Substitutions in a nanobody modelled against a CZB domain-containing protein

The target is a CZB domain-containing protein from Paracoccaceae, possibly represented here by just one domain. The site combines a largely helical surface with neighbouring loop residues. All structures and effects on binding come from computation, not experiment.

Target sequence: MNETLHTALRQAIGAHFSWQLHLKSGIDTGKAPMPLDQASACDCCDFGKWLAAPEQKAALGESVQFRVIDRLHREFHLCAGRVVEQIALGDLEAAHRLLETEFKPQSEHLVAGLSKWLREAGRGEAA

Starting nanobody: QVQLVESGGGLVQAGGSLRLSCVVSGSDFSDDILGWYRQAPGKQRELVAAILPRGSTFYVDSVKGRFTISKDNAKKTVYLQMNSLKPEDTADYFCNLMPGPLTGKQVWGQGTQVTVSS

Predicted complex (target, then binder):
Amino acid sequence: MNETLHTALRQAIGAHFSWQLHLKSGIDTGKAPMPLDQASACDCCDFGKWLAAPEQKAALGESVQFRVIDRLHREFHLCAGRVVEQIALGDLEAAHRLLETEFKPQSEHLVAGLSKWLREAGRGEAA
Amino acid sequence: QVQLVESGGGLVQAGGSLRLSCVVSGSDFSDDILGWYRQAPGKQRELVAAILPRGSTFYVDSVKGRFTISKDNAKKTVYLQMNSLKPEDTADYFCNLMPGPLTGKQVWGQGTQVTVSS
């Protein structure tokens, strides 16, 4: 794999980990950190745009790693959207429950998958 | 434009303590999510602790119970109190505004070196 993949995966891990802090800040303040449609859409973030680009689909679209991450990333954003929706409705107890019981496990799954792909890509590039 | 200036690093023996400071200018500060990051030689820069606008905090497991993040909105300063330091805490420490989840480019200071001797 190339340096662009390695860089994209490292940036994605950091960016998607930061989501839980932004969601928690939204719960603390009672103010949604972004509009619902932007939280739910998997192509509004930089990594989502990278995944959707024709060159990534051409180069990586048949790989198992790409398909798994693409699915986990979509599921991540759907879950993020559910938390943002409850913050926007003012149901902060429901938002907190969703953050802890649904969002955090989904986020951990995505970050673990990204980390695994990064290791595999680093071994290939080093070899 | 945002500027971040870290200070308070140095050499300390294992079991010792240090307090890092970071003065932030060019931002609203009180509405920012602020973080301390560290980068050991040959490793990726990693988040260590964060403080949210209303004072809630986050810590990575390796520093929980030993490190405390805090802030002073009037001074636009974020702090990291590091106790019970271990050799594995040796790194350059950077403060930073947490990037937005959709966009946002991080701006870094020059960092402050912490060296924990065994």
């Amino acid at each position: 794999m190339n340096e662009t993949l390695h860089t994209a995966l490292r940036q994605a891990i950091g960016a998607h980990f930061s989501w839980q802090l932004h969601l928690k800040s939204g719960i603390d303040t009672g103010k949604a950190p972004m509009p619902l449609d932007q939280a739910s859409a998997c192509d509004c973030c930089d990594f989502g745009k990278w995944l959707a680009a024709p060159e990534q689909k051409a180069a990586l679209g048949e790989s198992v790693q790409f398909r798994v991450i693409d699915r986990l990333h979509r599921e991540f954003h759907l879950c993020a959207g559910r938390v943002v929706e409850q913050i926007a409705l003012g149901d902060l107890e429901a938002a907190h429950r969703l953050l802890e019981t649904e969002f955090k496990p989904q986020s951990e799954h995505l970050v673990a998958g990204l980390s695994k792909w990064l290791r595999e890509a680093g071994r290939g590039e080093a070899a | 434009q945002v500027q971040l200036v870290e200070s308070g690093g140095g050499l300390v023996q294992a079991g010792g303590s240090l307090r890092l400071s970071c003065v932030v200018s060019g931002s609203d500060f009180s509405d920012d999510i602020l973080g301390w990051y560290r980068q050991a030689p040959g490793k990726q820069r990693e988040l260590v602790a964060a403080i949210l606008p209303r004072g809630s905090t986050f810590y990575v497991d390796s520093v929980k119970g030993r490190f405390t993040i805090s802030k002073d909105n009037a001074k636009k300063t974020v702090y990291l109190q590091m106790n019970s330091l271990k050799p594995e805490d040796t790194a350059d420490y950077f403060c930073n505004l947490m990037p937005g989840p959709l966009t946002g480019k991080q701006v870094w200071g020059q960092g402050t070196q912490v060296t924990v001797s065994s």

Numbering is sequential along each chain, with no antibody scheme. All substitutions are in the nanobody, and each design is compared with the parent sequence, the best found up to that point.

The interface after L to F at position 102 and G to N at position 104, both in CDR3, is predicted to be more stable. F102 keeps the leucine's contacts with target Q38, C44 and C45, adds W19 and M34, and forms a backbone-to-backbone hydrogen bond with D46. Where glycine had no lasting contact, N104 rests against target Q11 and D46 and gains a backbone hydrogen bond to D46. Both larger side chains plausibly fill unused space, and this design becomes the parent sequence.

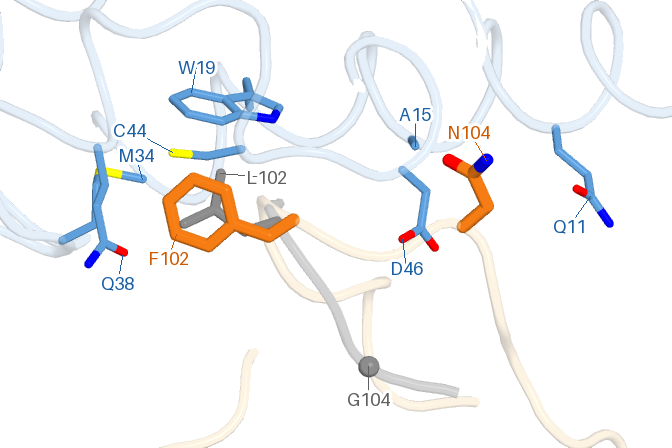
L to F at 102 and G to N at 104 (old side chains gray, new orange), with target residues including Q11, W19, M34 and D46 in blue. Only one of the repeated predictions is pictured each time, with dashes for its possible hydrogen bonds; a bond that most other predictions lack is treated as absent in the text.

If we introduce F to N at position 58 in CDR2 and N to G at position 104, the model predicts much looser binding. N58 still meets target L21 but loses F17, while G104 keeps only the backbone bond to D46. Both substitutions remove packing surface, and neither is retained.

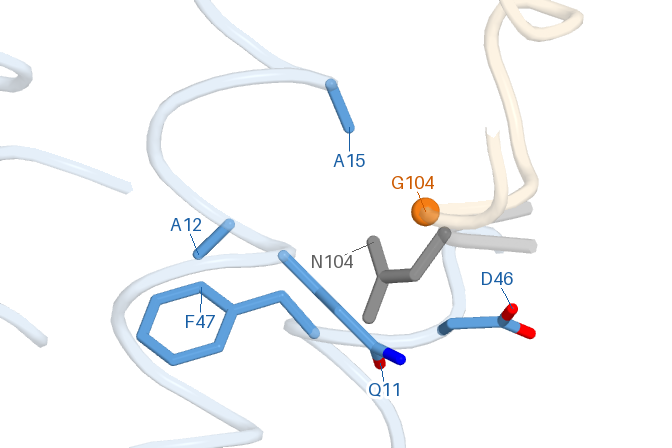
N to G at 104, near target Q11, A15 and D46.

With P to S at position 53 in CDR2 and P to S at position 99 in CDR3, the modelled complex seems far more loosely bound. Position 53 loses its slight contact with target S25, and position 99 its backbone hydrogen bond to H22. Nanobody L52 and M98 also leave target S25 and L21, respectively. Proline restricts the backbone, so the serines may hold these loops less well. Both prolines stay.

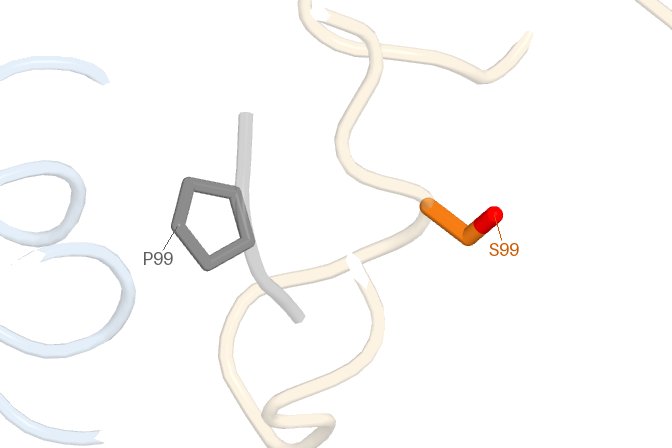
P to S at 99, with the old nanobody overlaid on the new pose and no target residue near enough to draw.

The interface after S to N at position 56 in CDR2 and Q to F at position 106 in CDR3 is predicted to be less stable. N56 keeps the hydrogen bond to target D28 and adds packing there, and nanobody R54 gains a bond to the D28 backbone. F106 grazes target G14, where glutamine had no regular partner. These contacts do not explain the decline, and the parent sequence stands.

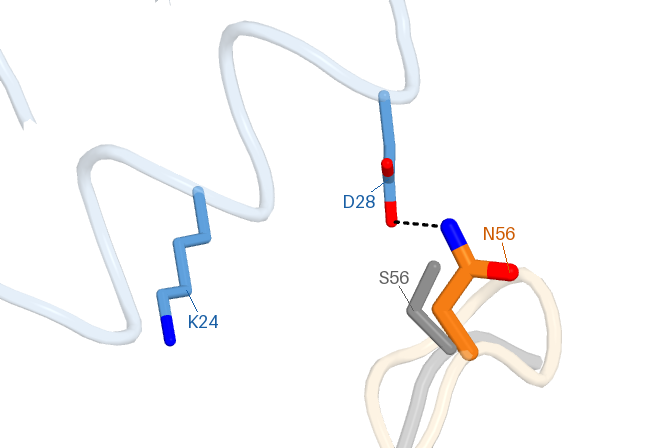
S to N at 56, beside target K24 and D28.

If we introduce L to N at position 52 in CDR2 and T to S at position 103 in CDR3, much looser binding is expected. Leucine lies against target K24 and S25, whereas the polar asparagine only brushes S25 and D28. S103 lacks the threonine's hydrogen bond to target D46. Either loss could contribute, and the pair is discarded.

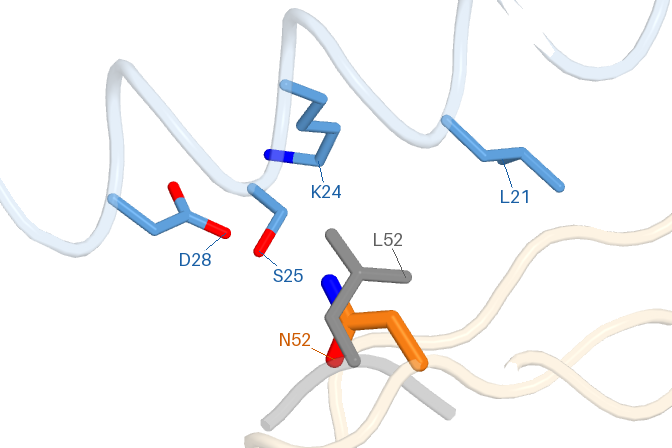
L to N at 52, near target L21, K24, S25 and D28.

With S to H at position 56 and N to V at position 104, the modelled complex seems more loosely bound. H56 both bonds to and rests against target D28. V104 keeps Q11 and the backbone bond to D46 but no longer packs against that aspartate, perhaps because a branched, nonpolar side chain suits it poorly. Neither is kept.

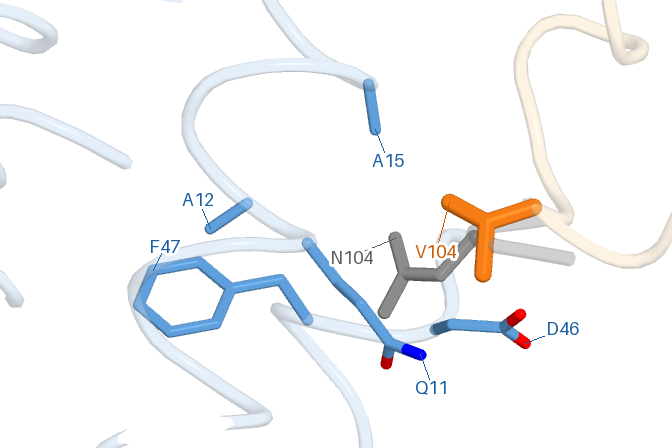
N to V at 104, near target Q11, A15 and D46.

The interface after S to K at position 56 and F to L at position 102 is predicted to be less stable. K56 replaces the hydrogen bond to target D28 with a salt bridge, and R54 bonds to the D28 backbone. However, L102 falls short of target M34, and nanobody F58 shifts from target F17 to K24. The charge pairing may not compensate for lost hydrophobic contact, and the parent sequence is unchanged.

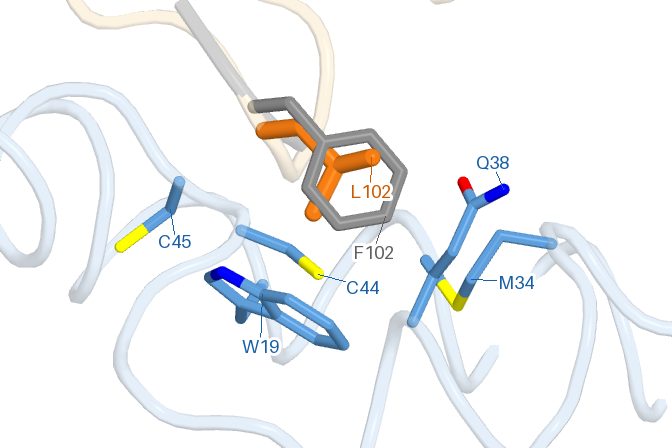
F to L at 102, among target W19, M34, Q38, C44 and C45.

If we introduce R to N at position 54 in CDR2 and G to S at position 100 in CDR3, we expect much looser binding. The long arginine lies along target D28 and T29, which asparagine hardly reaches. S100, like glycine, only skims target H22. Nanobody Q106 gains target G14, but L52 loses K24 and F58 loses F17, suggesting a disturbed CDR2. The design is set aside.

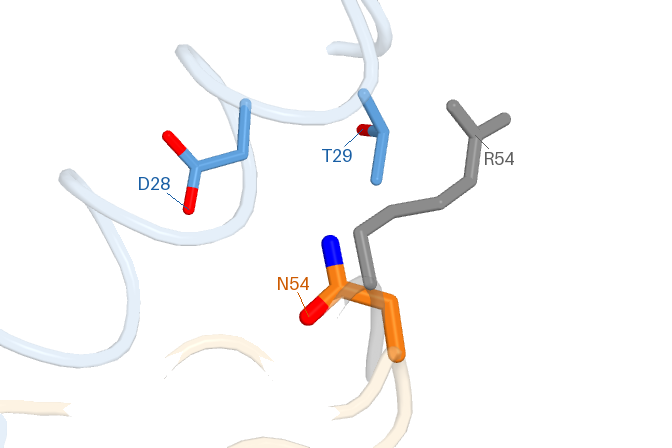
R to N at 54, beside target D28 and T29.

With P to V at position 53 and T to A at position 103, the modelled complex seems far more loosely bound. V53 loses the light contact with target S25, and A103 has no hydroxyl to bond with D46. Both replacements of P53 have now accompanied large declines, consistent with a role in loop shape, although neither is tested alone. Nothing carries forward.

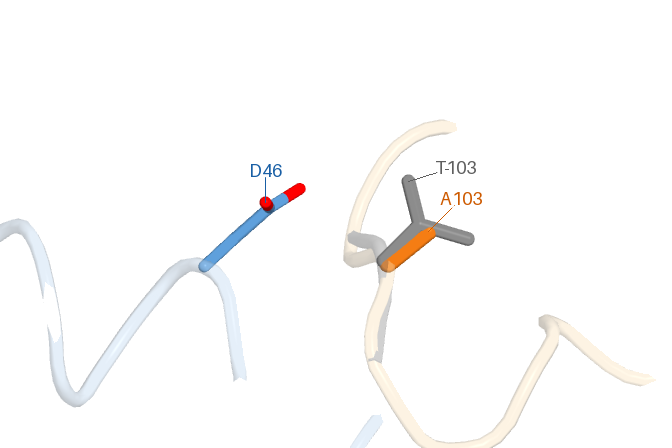
T to A at 103, beside target D46.

The interface after M to L at position 98 in CDR3 and T to S at position 103 is predicted to be more stable. L98 meets target S18 and L21, as methionine does, while S103 gives up the hydrogen bond to D46 and only grazes A15 and D46. The contacts do not account for the gain, though the less flexible leucine may fit better. The threonine's bond appears dispensable here, and both substitutions enter the parent sequence.

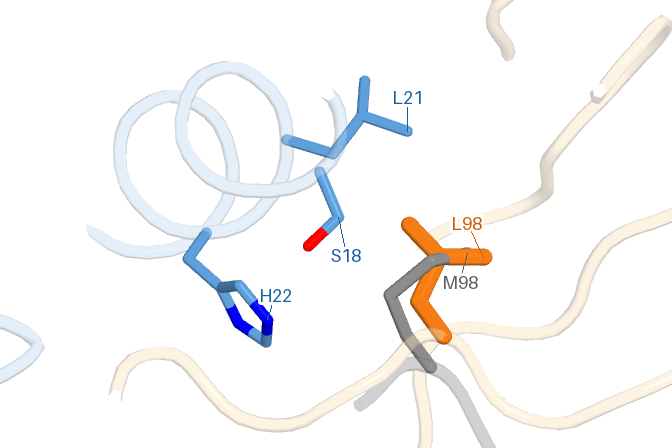
M to L at 98, near target S18, L21 and H22.

If we introduce L to N at position 52 and F to I at position 58, the prediction is much looser binding. L52 in the parent sequence covers target L21, K24 and S25, but N52 keeps only S25. I58 retains L21 and exchanges F17 for Q20. Reduced nonpolar cover on this helix is a likely cause, and both are rejected.

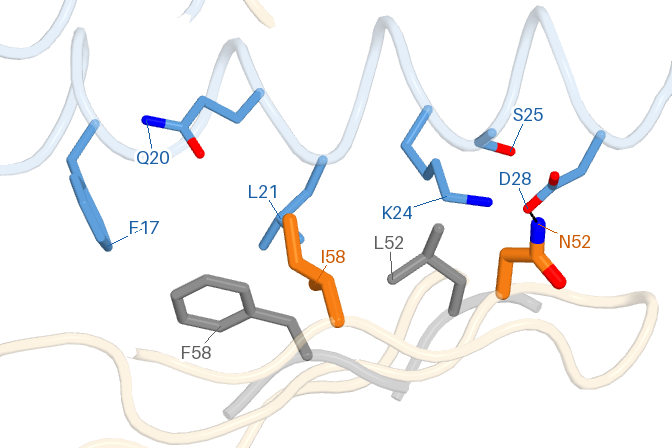
L to N at 52 and F to I at 58, near target F17, L21, K24 and S25.

With P to K at position 99 and F to L at position 102, the modelled complex seems far more loosely bound. In the parent sequence, P99 touches target A15 and bonds through its backbone to H22, while F102 spans W19, M34 and the nearby cysteines. The new design cannot be placed reliably, so its contacts are unknown. Loss of the rigid proline may again matter, and the parent sequence is retained.

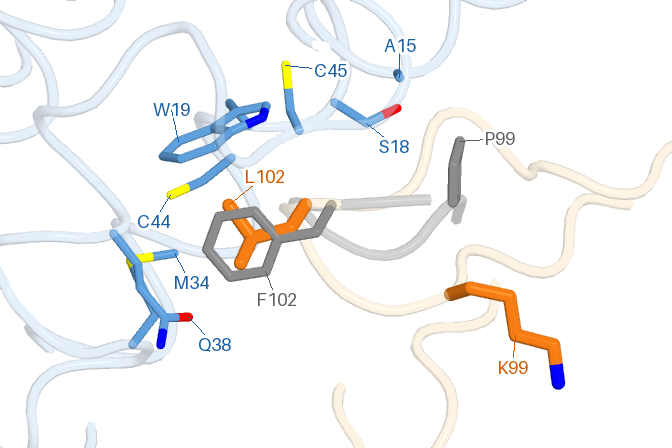
P to K at 99 and F to L at 102, with target A15, S18, W19 and M34.

The interface after L to N at position 52 and S to N at position 56 is predicted to be much less stable. N52 trades its packing for a hydrogen bond to target S25, and N56 keeps the bond to D28. Nanobody F58 and L98 both lose target L21, while Q44 and P99 gain target L118 and G14, respectively. The new contacts seem a poor exchange for burying L21, and neither substitution is adopted.

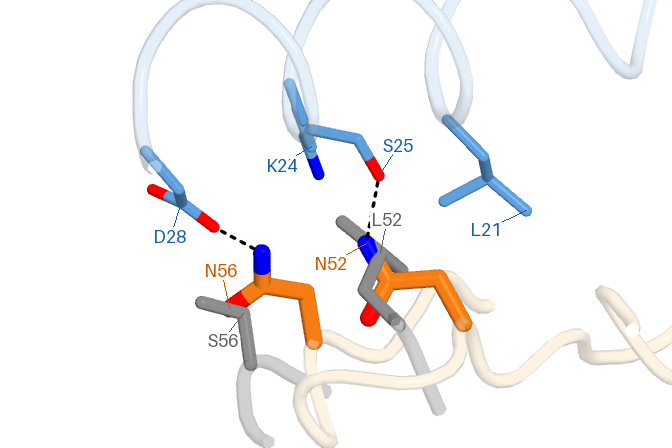
L to N at 52 and S to N at 56, near target L21, S25 and D28.

If we introduce S to N at position 56 and F to I at position 58, looser binding is predicted. The bond from position 56 to target D28 survives, but I58 moves from F17 and L21 to K24. Nanobody L52 slides from L21 and K24 to D28, which R54 leaves. A50 and L98 gain target L21 and H22, respectively, apparently too little to offset the rearrangement. The design is dropped.

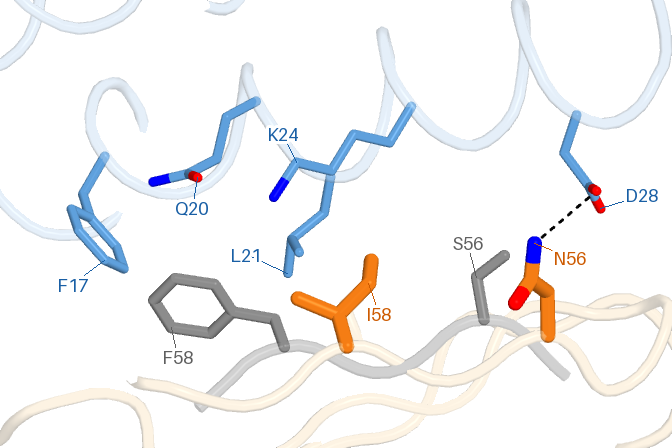
S to N at 56 and F to I at 58, near target F17, L21, K24 and D28.

With L to I at position 52 and L to F at position 98, the modelled complex seems more loosely bound. I52 still meets target L21, K24 and S25, and F98 still meets S18 and L21. Unchanged partners leave the result unexplained, although branching or bulk may impair the fit. Both leucines remain.

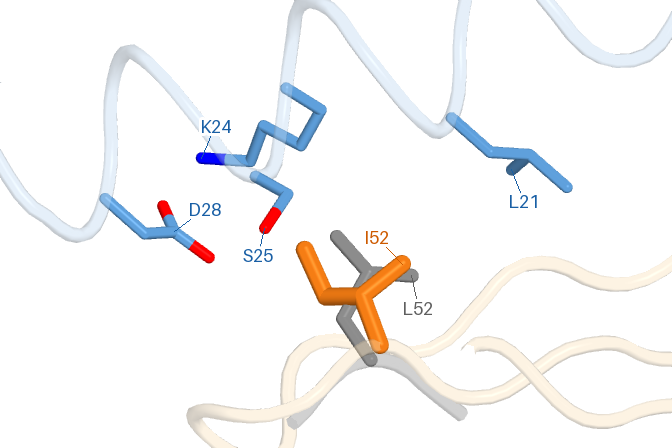
L to I at 52, near target L21, K24 and S25.

The interface after L to N at position 52 and Q to F at position 106 is predicted to be less stable. N52 bonds to target D28 instead of covering L21, K24 and S25, and R54 loses its D28 packing. F106 newly rests on target G14, while A50 and L98 pick up L21 and H22. These gains probably do not replace the leucine's packing, and the parent sequence stands.

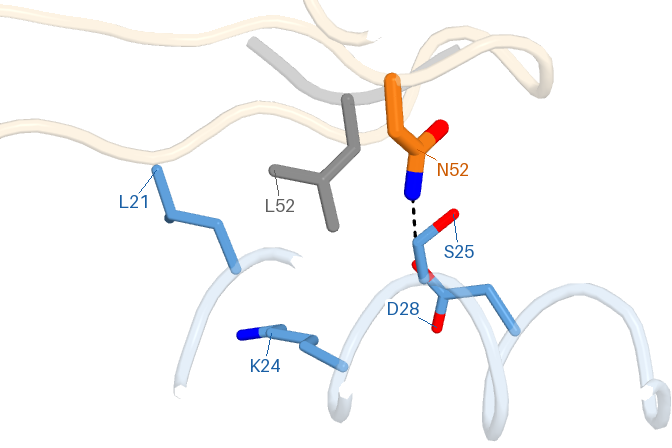
L to N at 52, with target L21, K24, S25 and D28.

The best design combines M to L at 98, L to F at 102, T to S at 103 and G to N at 104. It is predicted to bind much better than the starting nanobody, with moderate confidence in the modelled interface.

Final sequence: QVQLVESGGGLVQAGGSLRLSCVVSGSDFSDDILGWYRQAPGKQRELVAAILPRGSTFYVDSVKGRFTISKDNAKKTVYLQMNSLKPEDTADYFCNLLPGPFSNKQVWGQGTQVTVSS

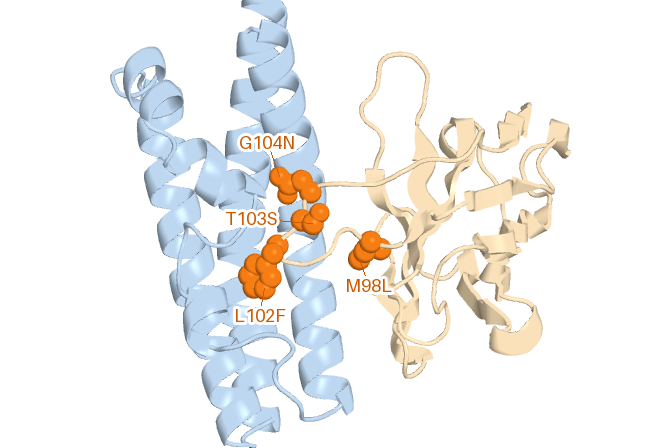
The final complex, with the target pale blue, the nanobody pale orange and the substituted side chains as orange spheres.

Because every design pairs two substitutions, individual preferences remain inferences. The predictions favor nonpolar cover over target F17, L21 and H22, supplied by nanobody I33, L47, L52, F58 and L98. In CDR3, they favor P101 and an aromatic F102 against target W19 and M34, and N104 against Q11 and D46, with a small serine tolerated at 103. At target D28 and T29, they favor a long R54 and a compact hydrogen-bonding S56. They argue against replacing the prolines at 53 and 99, shrinking 58 or 102, enlarging 56, or trading the packing of L52 for a polar contact.